# Nanobody mutations at the interface with a DUF1127 protein

The target is a DUF1127 domain-containing protein from Alphaproteobacteria.

Target sequence: MAHSTAQSTSLTALLKVVGDIFAGIWDALSRIGEANAKVHQINAYYAMTNAELAARGIKREDIIRFVMADAI

Starting nanobody, numbered sequentially along the chain: QVQLQESGGGLVQAGGSLRLSCAVSGSPSGVFNTGWYRQAPGKQREFVASISKRGVTLYRDSVKGRFTISRDNAKNTVYLQMNSLKPEDTAVYYCNAEFLSDGPYYTIYDYWGQGTQVTVSS

Folding the sequences together gives this model.
Amino acid sequence: MAHSTAQSTSLTALLKVVGDIFAGIWDALSRIGEANAKVHQINAYYAMTNAELAARGIKREDIIRFVMADAI
Amino acid sequence: QVQLQESGGGLVQAGGSLRLSCAVSGSPSGVFNTGWYRQAPGKQREFVASISKRGVTLYRDSVKGRFTISRDNAKNTVYLQMNSLKPEDTAVYYCNAEFLSDGPYYTIYDYWGQGTQVTVSS
């Protein structure tokens, strides 16, 4: 029934603030995870032979530049 | 795990255009590069183009300016727009996905599609 008093603005505002804080924390953790993945990707490319790199269009001297061009 | 479905190949006259599609399904979250390779009869498979999660592209020199790779993240689909096609572009085109495995040995695995034929007539 629409007889309830209007939902308290402070409660609605509090829930949004809490939600925004968790969204911010999640975004920061996601950035850390992506950086970790880039390190592993670089190491995986360095473990390849020159032939394996050439087969995918990558020069060994360009690995770091190539991977970091995709960084946040 | 990762499955690739190619489409869009066919017969086209020189100077024409085709758009290839590669739908990526299964466990796409670990895929960090998707791209295209091609293999002409009697030749080794060769790299054509790739695109990263955030849209960084890499092209074989011979296709730069003619081919454009793009992605639609909502559809998990990668496209190869091929313009100004030449008879030497005739090949089977394969979609490829590079997947970074979980530890302790972080290695790059390649997943491949079945291939789609592109034939460019003079």

All structures here are computed, so every binding outcome is a prediction rather than a measurement.

## 1. Tyr106→Trp

The Tyr106→Trp variant is predicted to bind about as strongly as the template, the best design so far and at this point the starting sequence. Either ring packs against target His40 from CDR3, and the larger indole finds no additional partner. Tyrosine stays.

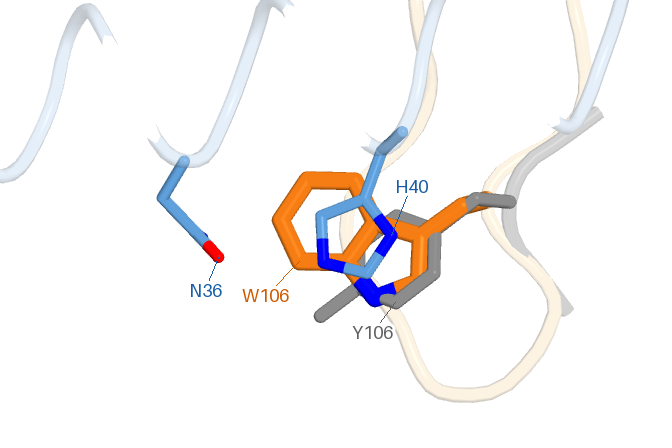
Tyr106→Trp beside target Asn36 and His40, with the old side chain gray, the new one orange and target residues blue. In every panel, a dashed line is a polar contact in that particular model; the description keeps to bonds found in a majority of the models.

## 2. Val56→Leu

If Val56→Leu is engineered into CDR2, the target is expected to find the binder a looser partner. Valine rests on target Ala69 and Asp70, whereas leucine leaves both for Phe66. The shorter side chain seems to fit this helical surface better and is kept.

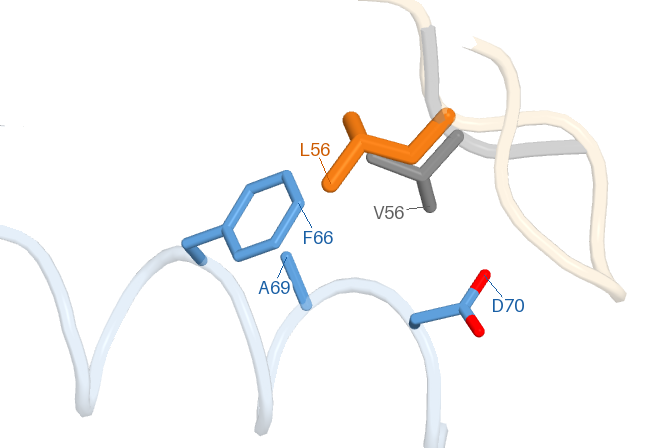
Val56→Leu with target Phe66, Ala69 and Asp70.

## 3. Pro28→Thr and Lys53→Ser

After Pro28→Thr and Lys53→Ser, the modelled binding is weaker. CDR1 position 28 makes no lasting contact with either residue, and CDR2 position 53 only grazes target Asp70 throughout. Binder Asn33 loses its hydrogen bond to target Tyr45, suggesting an indirect effect on loop shape. Neither mutation is retained.

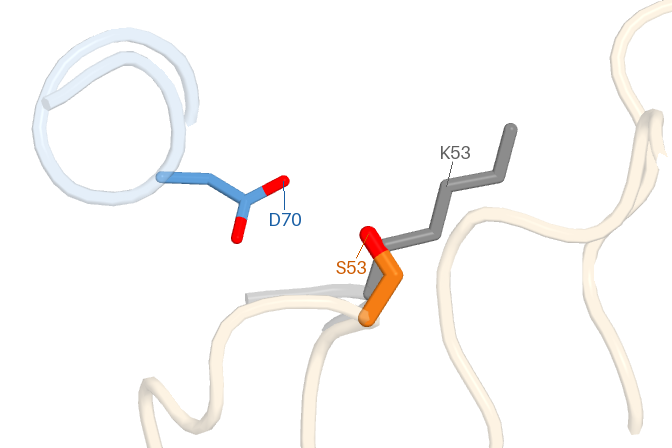
Lys53→Ser beside target Asp70.

## 4. Leu58→Arg and Asp110→Leu

With Leu58→Arg and Asp110→Leu, the interface is predicted to hold less well, and the pair is dropped. In the template, CDR2 Leu58 lies against target Gly57 and Phe66, while CDR3 Asp110 forms a salt bridge with target Arg56. The variant cannot be placed reliably. Either adding charge to a nonpolar contact or removing the ion pair could be responsible.

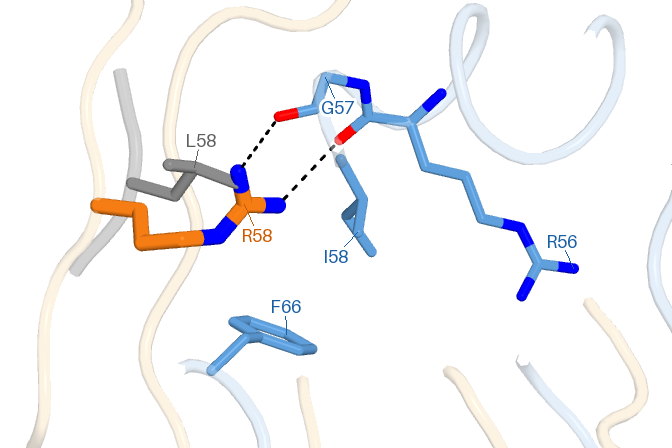
Leu58→Arg with target Arg56, Gly57, Ile58 and Phe66.

## 5. Ser52→Leu and Lys53→Leu

The variant combining Ser52→Leu and Lys53→Leu is predicted to bind more strongly and becomes the template. Position 52 gives up its hydrogen bond to target Asp70 but still packs there and now reaches Phe66. Binder Leu53, Gly55 and Val56 each gain a backbone hydrogen bond to Asp70. CDR2 appears to settle around the aspartate with added hydrophobic support, although the two mutations' contributions cannot be separated here.

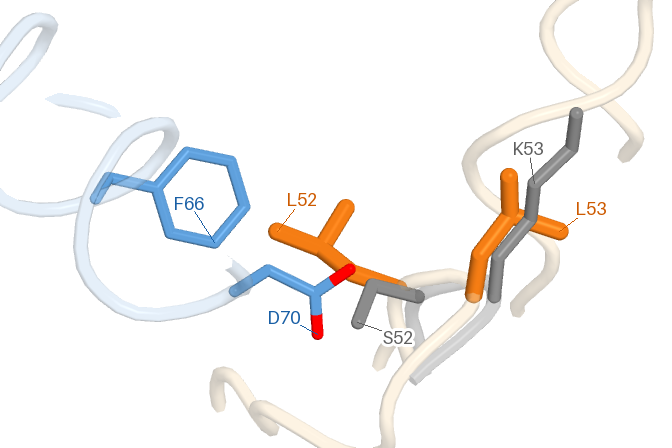
Ser52→Leu and Lys53→Leu with target Phe66 and Asp70.

## 6. Tyr106→Ser

Introducing Tyr106→Ser is expected to give the target a looser partner. Serine still touches target His40 and even adds a hydrogen bond, but this apparently does not replace the broad surface of an aromatic ring. Tyrosine is retained.

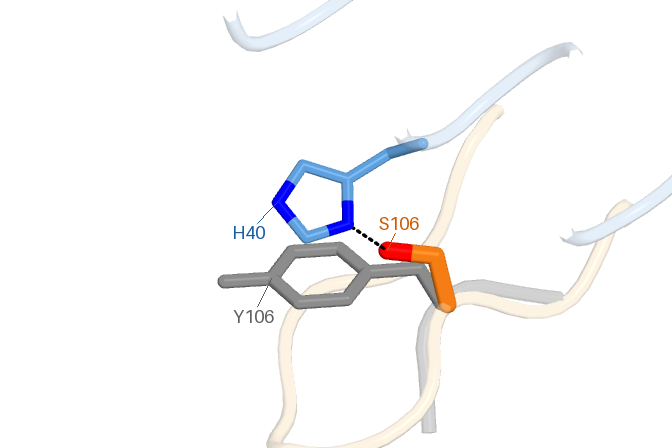
Tyr106→Ser beside target His40.

## 7. Leu100→Phe and Ile108→Asn

After Leu100→Phe and Ile108→Asn, predicted binding is far weaker, and both are discarded. These CDR3 positions cover one target helix and the loop after it: Leu100 meets His40 and Gln41, and Ile108 meets Ala44, Tyr45 and Met48. No dependable arrangement emerges for the variant. Extra bulk at 100, polarity at 108, or both may disrupt the fit.

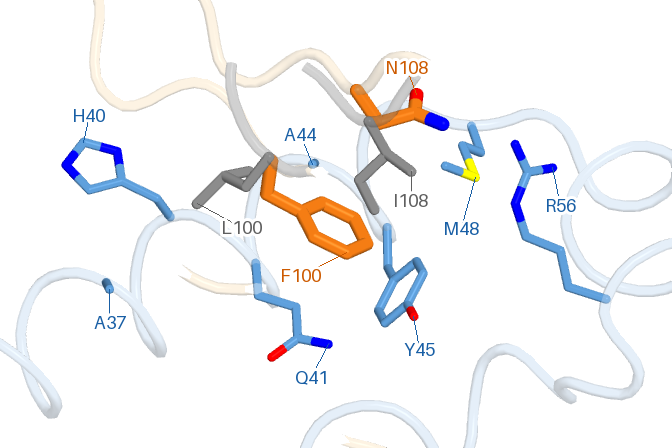
Leu100→Phe and Ile108→Asn with target Ala37, His40, Gln41, Ala44, Tyr45, Met48 and Arg56.

## 8. Ile108→Met

For the Ile108→Met variant, the computed interface is much weaker, and its geometry is uncertain. Methionine is also hydrophobic, so the patch formed by target Ala44, Tyr45 and Met48 seems to need the compact, branched shape of isoleucine as well. Ile108 stays.

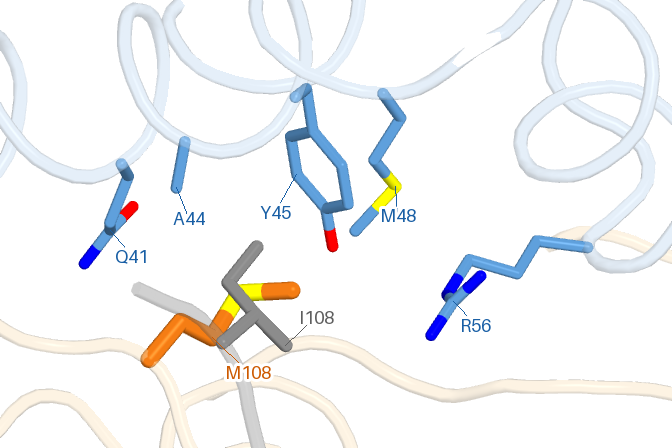
Ile108→Met with target Gln41, Ala44, Tyr45, Met48 and Arg56.

## 9. Thr107→Tyr

The Thr107→Tyr variant is predicted to bind about as strongly as the template. Although it lies between two contacting CDR3 residues, position 107 does not consistently touch the target with either side chain. Threonine remains.

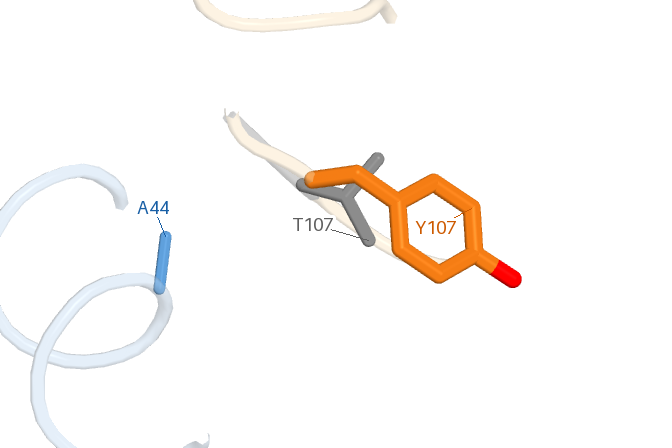
Thr107→Tyr near target Ala44.

## 10. Leu58→Phe

With Leu58→Phe, the target is expected to find an essentially unchanged partner, so leucine is kept. The ring stays on target Phe66 but leaves Gly57, and binder framework Tyr37 gains contact with target Arg56. Meanwhile, binder Asn33 and Gly55 lose their hydrogen bonds to target Tyr45 and Asp70, respectively, and binder Val56 slips off Phe66. The changes appear to balance.

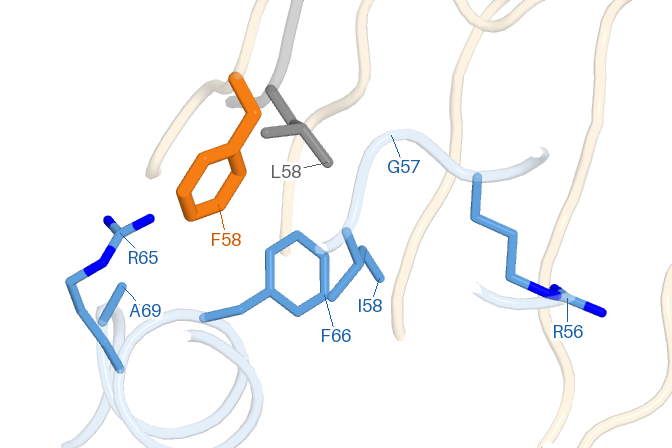
Leu58→Phe with target Arg56, Gly57, Ile58, Arg65, Phe66 and Ala69.

## 11. Leu53→His

After Leu53→His, modelled binding is far looser, and no reliable bound structure is obtained. Leu53 bonds to target Asp70 through its backbone, which histidine could also do, so the contacts do not explain the loss. The template is unchanged.

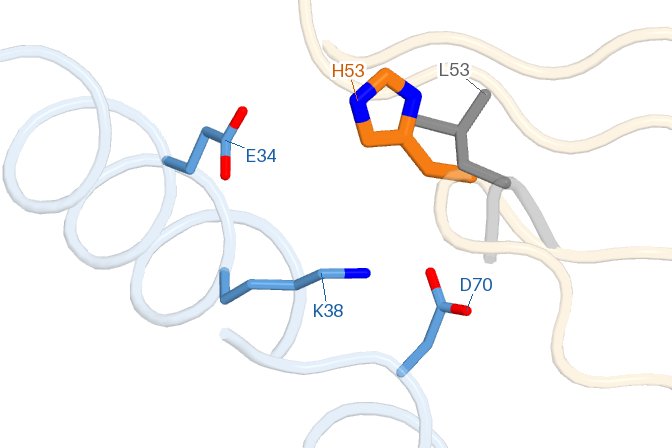
Leu53→His with target Glu34, Lys38 and Asp70.

## 12. Leu52→Ile and Leu58→Ile

With Leu52→Ile and Leu58→Ile, the interface is predicted to be much poorer, and the binder's position becomes uncertain. Both leucines contact target Phe66, with Leu52 also on Asp70 and Leu58 on Gly57. Moving the branch nearer the backbone may spoil the packing at either site. Both leucines stay.

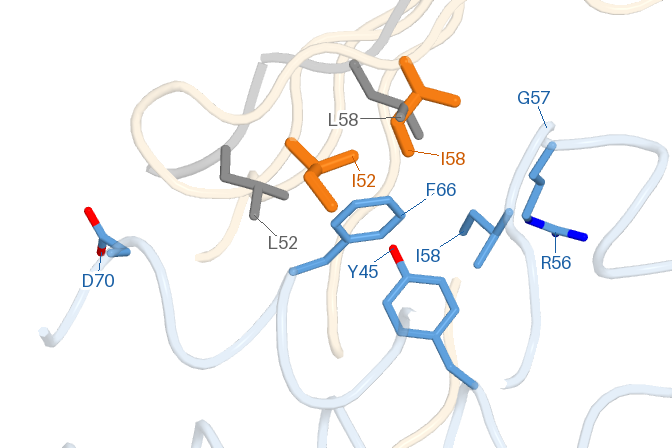
Leu52→Ile and Leu58→Ile with target Tyr45, Arg56, Gly57, Ile58, Phe66 and Asp70.

## 13. Leu52→Gly

The Leu52→Gly variant is predicted to bind less strongly and is set aside. Glycine loses target Phe66 and only brushes Asp70. Binder Val56 also leaves Phe66, and binder Asn33 no longer bonds to target Tyr45. This single mutation suggests that the Leu52 side chain itself helps seat the binder.

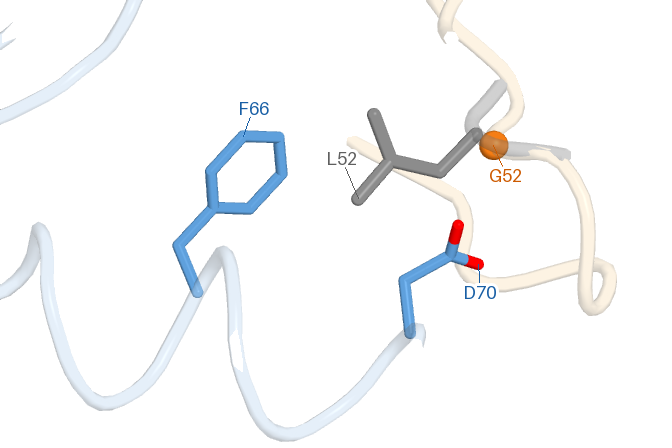
Leu52→Gly with target Phe66 and Asp70.

## 14. Ser50→Gly and Tyr106→Leu

If Ser50→Gly and Tyr106→Leu are introduced, the target is expected to find a far looser partner. In the template, CDR2 Ser50 has only marginal contact with target Phe66, while Tyr106 covers target His40. The variant has no well-defined placement. Losing the ring may matter, as in variant 6, but glycine could also destabilise CDR2. Neither is carried forward.

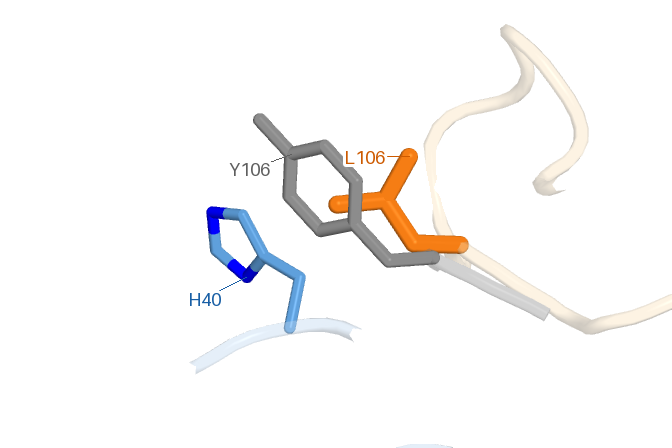
Tyr106→Leu beside target His40, with the variant laid onto the template's pose.

## 15. Asn33→Arg

After Asn33→Arg in CDR1, predicted binding is tighter, and this variant becomes the template. Asparagine hydrogen-bonds to target Tyr45; arginine instead bonds to the backbone of target Arg56 and packs against Ile58 and Phe66. Its long aliphatic stem and hydrogen-donating tip seem to suit this mixed surface, outweighing the lost Tyr45 bond and the departure of binder Val56 from Phe66.

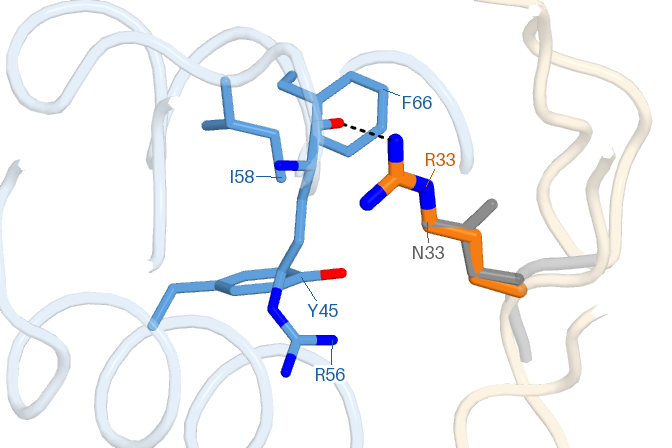
Asn33→Arg with target Tyr45, Arg56, Ile58 and Phe66.

## 16. Arg54→Phe and Leu100→Ile

For Arg54→Phe with Leu100→Ile, the computed interface is far weaker, and neither is kept. CDR2 position 54 trades its salt bridge with target Glu34 and its backbone bond to Asp70 for packing on Glu34, Ala37, Lys38 and Ile72. Ile100 keeps target His40 and Gln41 and adds Ala44.

Elsewhere, binder Val56 regains target Phe66, but binder Glu98 stops packing on Tyr45, and binder Arg33 leaves Ile58 and lies near the like charge of target Arg56. The added packing apparently cannot offset these changes, though neither mutation is tested alone.

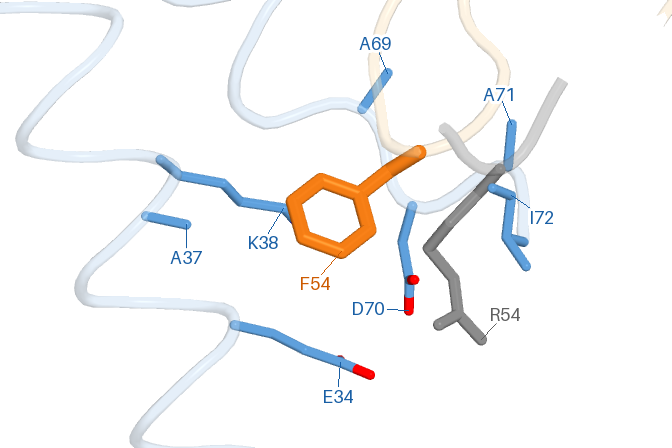
Arg54→Phe with target Glu34, Ala37, Lys38, Ala69, Asp70, Ala71 and Ile72.

## 17. Arg33→Val and Glu98→Ala

The variant carrying Arg33→Val and Glu98→Ala is predicted to bind much less strongly, with no trustworthy pose. Valine lacks the reach and polar tip that arginine extends to target Arg56, Ile58 and Phe66. Alanine cannot reproduce the hydrogen bond to target Tyr45 or the salt bridge with Arg56 that Glu98 makes from CDR3. Either loss could be costly, and the template stands.

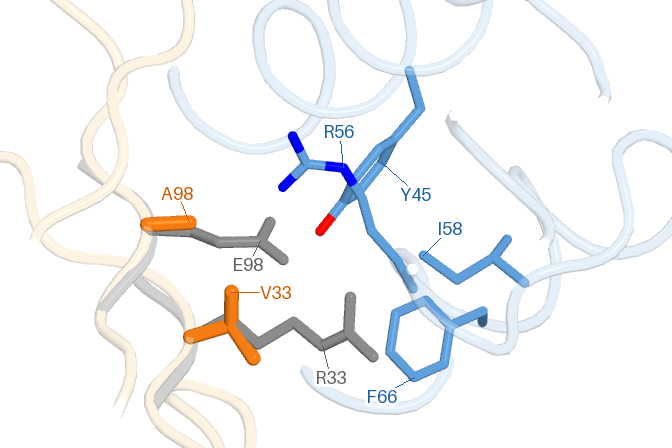
Arg33→Val and Glu98→Ala with target Tyr45, Arg56, Ile58 and Phe66, with the variant laid onto the template's pose.

## 18. Leu53→His and Val56→Arg

Introducing Leu53→His with Val56→Arg is expected to leave the target a looser partner, and the pair is dropped. Both positions keep their backbone bonds to target Asp70, and position 56 still packs on Ala69 and Asp70. However, the new arginine approaches target Arg65, and binder Leu100 loses target Gln41. Charge repulsion is a plausible cause, but His53 was also unfavorable alone on the earlier template.

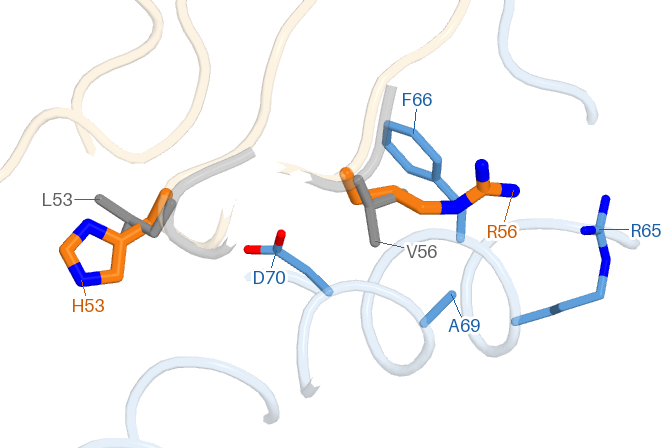
Leu53→His and Val56→Arg with target Arg65, Phe66, Ala69 and Asp70.

## 19. Gly55→Ala

After Gly55→Ala, modelled binding is about as before. The backbone hydrogen bond to target Asp70 persists, so CDR2 seems to accommodate the methyl group without benefiting from it. Glycine is retained.

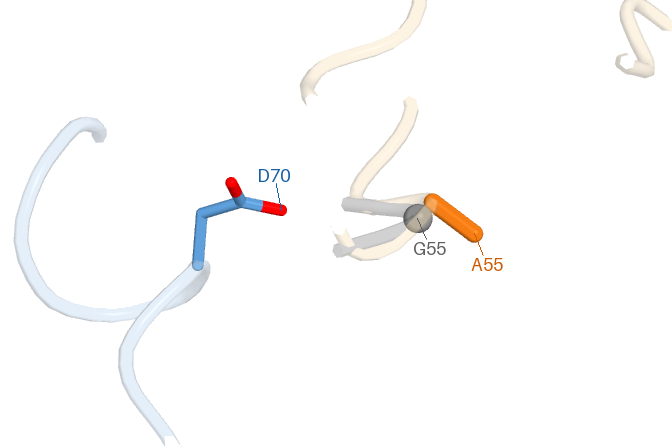
Gly55→Ala beside target Asp70.

## What this target wants from a binder

The best design is variant 15, carrying Asn33→Arg, Ser52→Leu and Lys53→Leu. It is predicted to bind far better than the starting nanobody, with moderate confidence in the modelled interface.

Final sequence: QVQLQESGGGLVQAGGSLRLSCAVSGSPSGVFRTGWYRQAPGKQREFVASILLRGVTLYRDSVKGRFTISRDNAKNTVYLQMNSLKPEDTAVYYCNAEFLSDGPYYTIYDYWGQGTQVTVSS

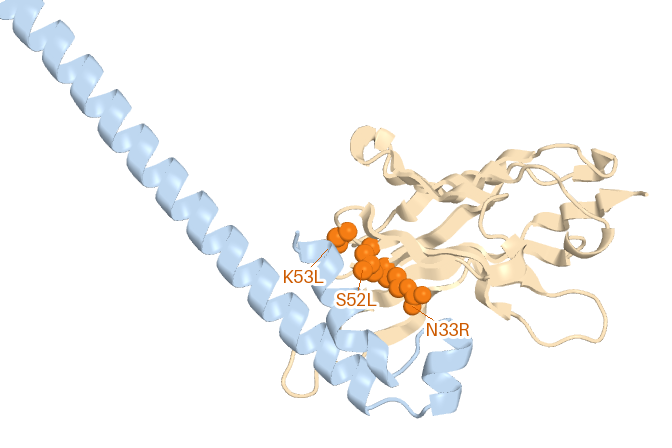
The final complex, with the target pale blue, the binder pale orange and side chains that differ from the start as orange spheres.

The predictions favor a CDR2 backbone that hydrogen-bonds to target Asp70 from positions 53 to 56, with leucine at 53, glycine or alanine at 55 and a compact valine at 56. Target Phe66 is best met by binder Leu52, by leucine or phenylalanine at 58, and by Arg33, which also reaches the target backbone at Arg56.

Along the target helix bearing His40 and Tyr45, the models favor an aromatic ring at binder position 106 and isoleucine at 108, accompanied by Leu100 and the unvaried Phe32. The best design also keeps binder Arg54 paired with target Glu34, and binder Glu98 and Asp110 with target Arg56, though these charges are only ever changed alongside other mutations. Framework Phe47, also unvaried, rests on target Arg56 and Gly57.

The predictions argue against removing the side chain at 52 or the ring at 106, placing histidine at 53, and lengthening the side chain at 56. Hydrophobicity alone appears insufficient: even the conservative replacement of Ile108 with methionine carries a large predicted cost.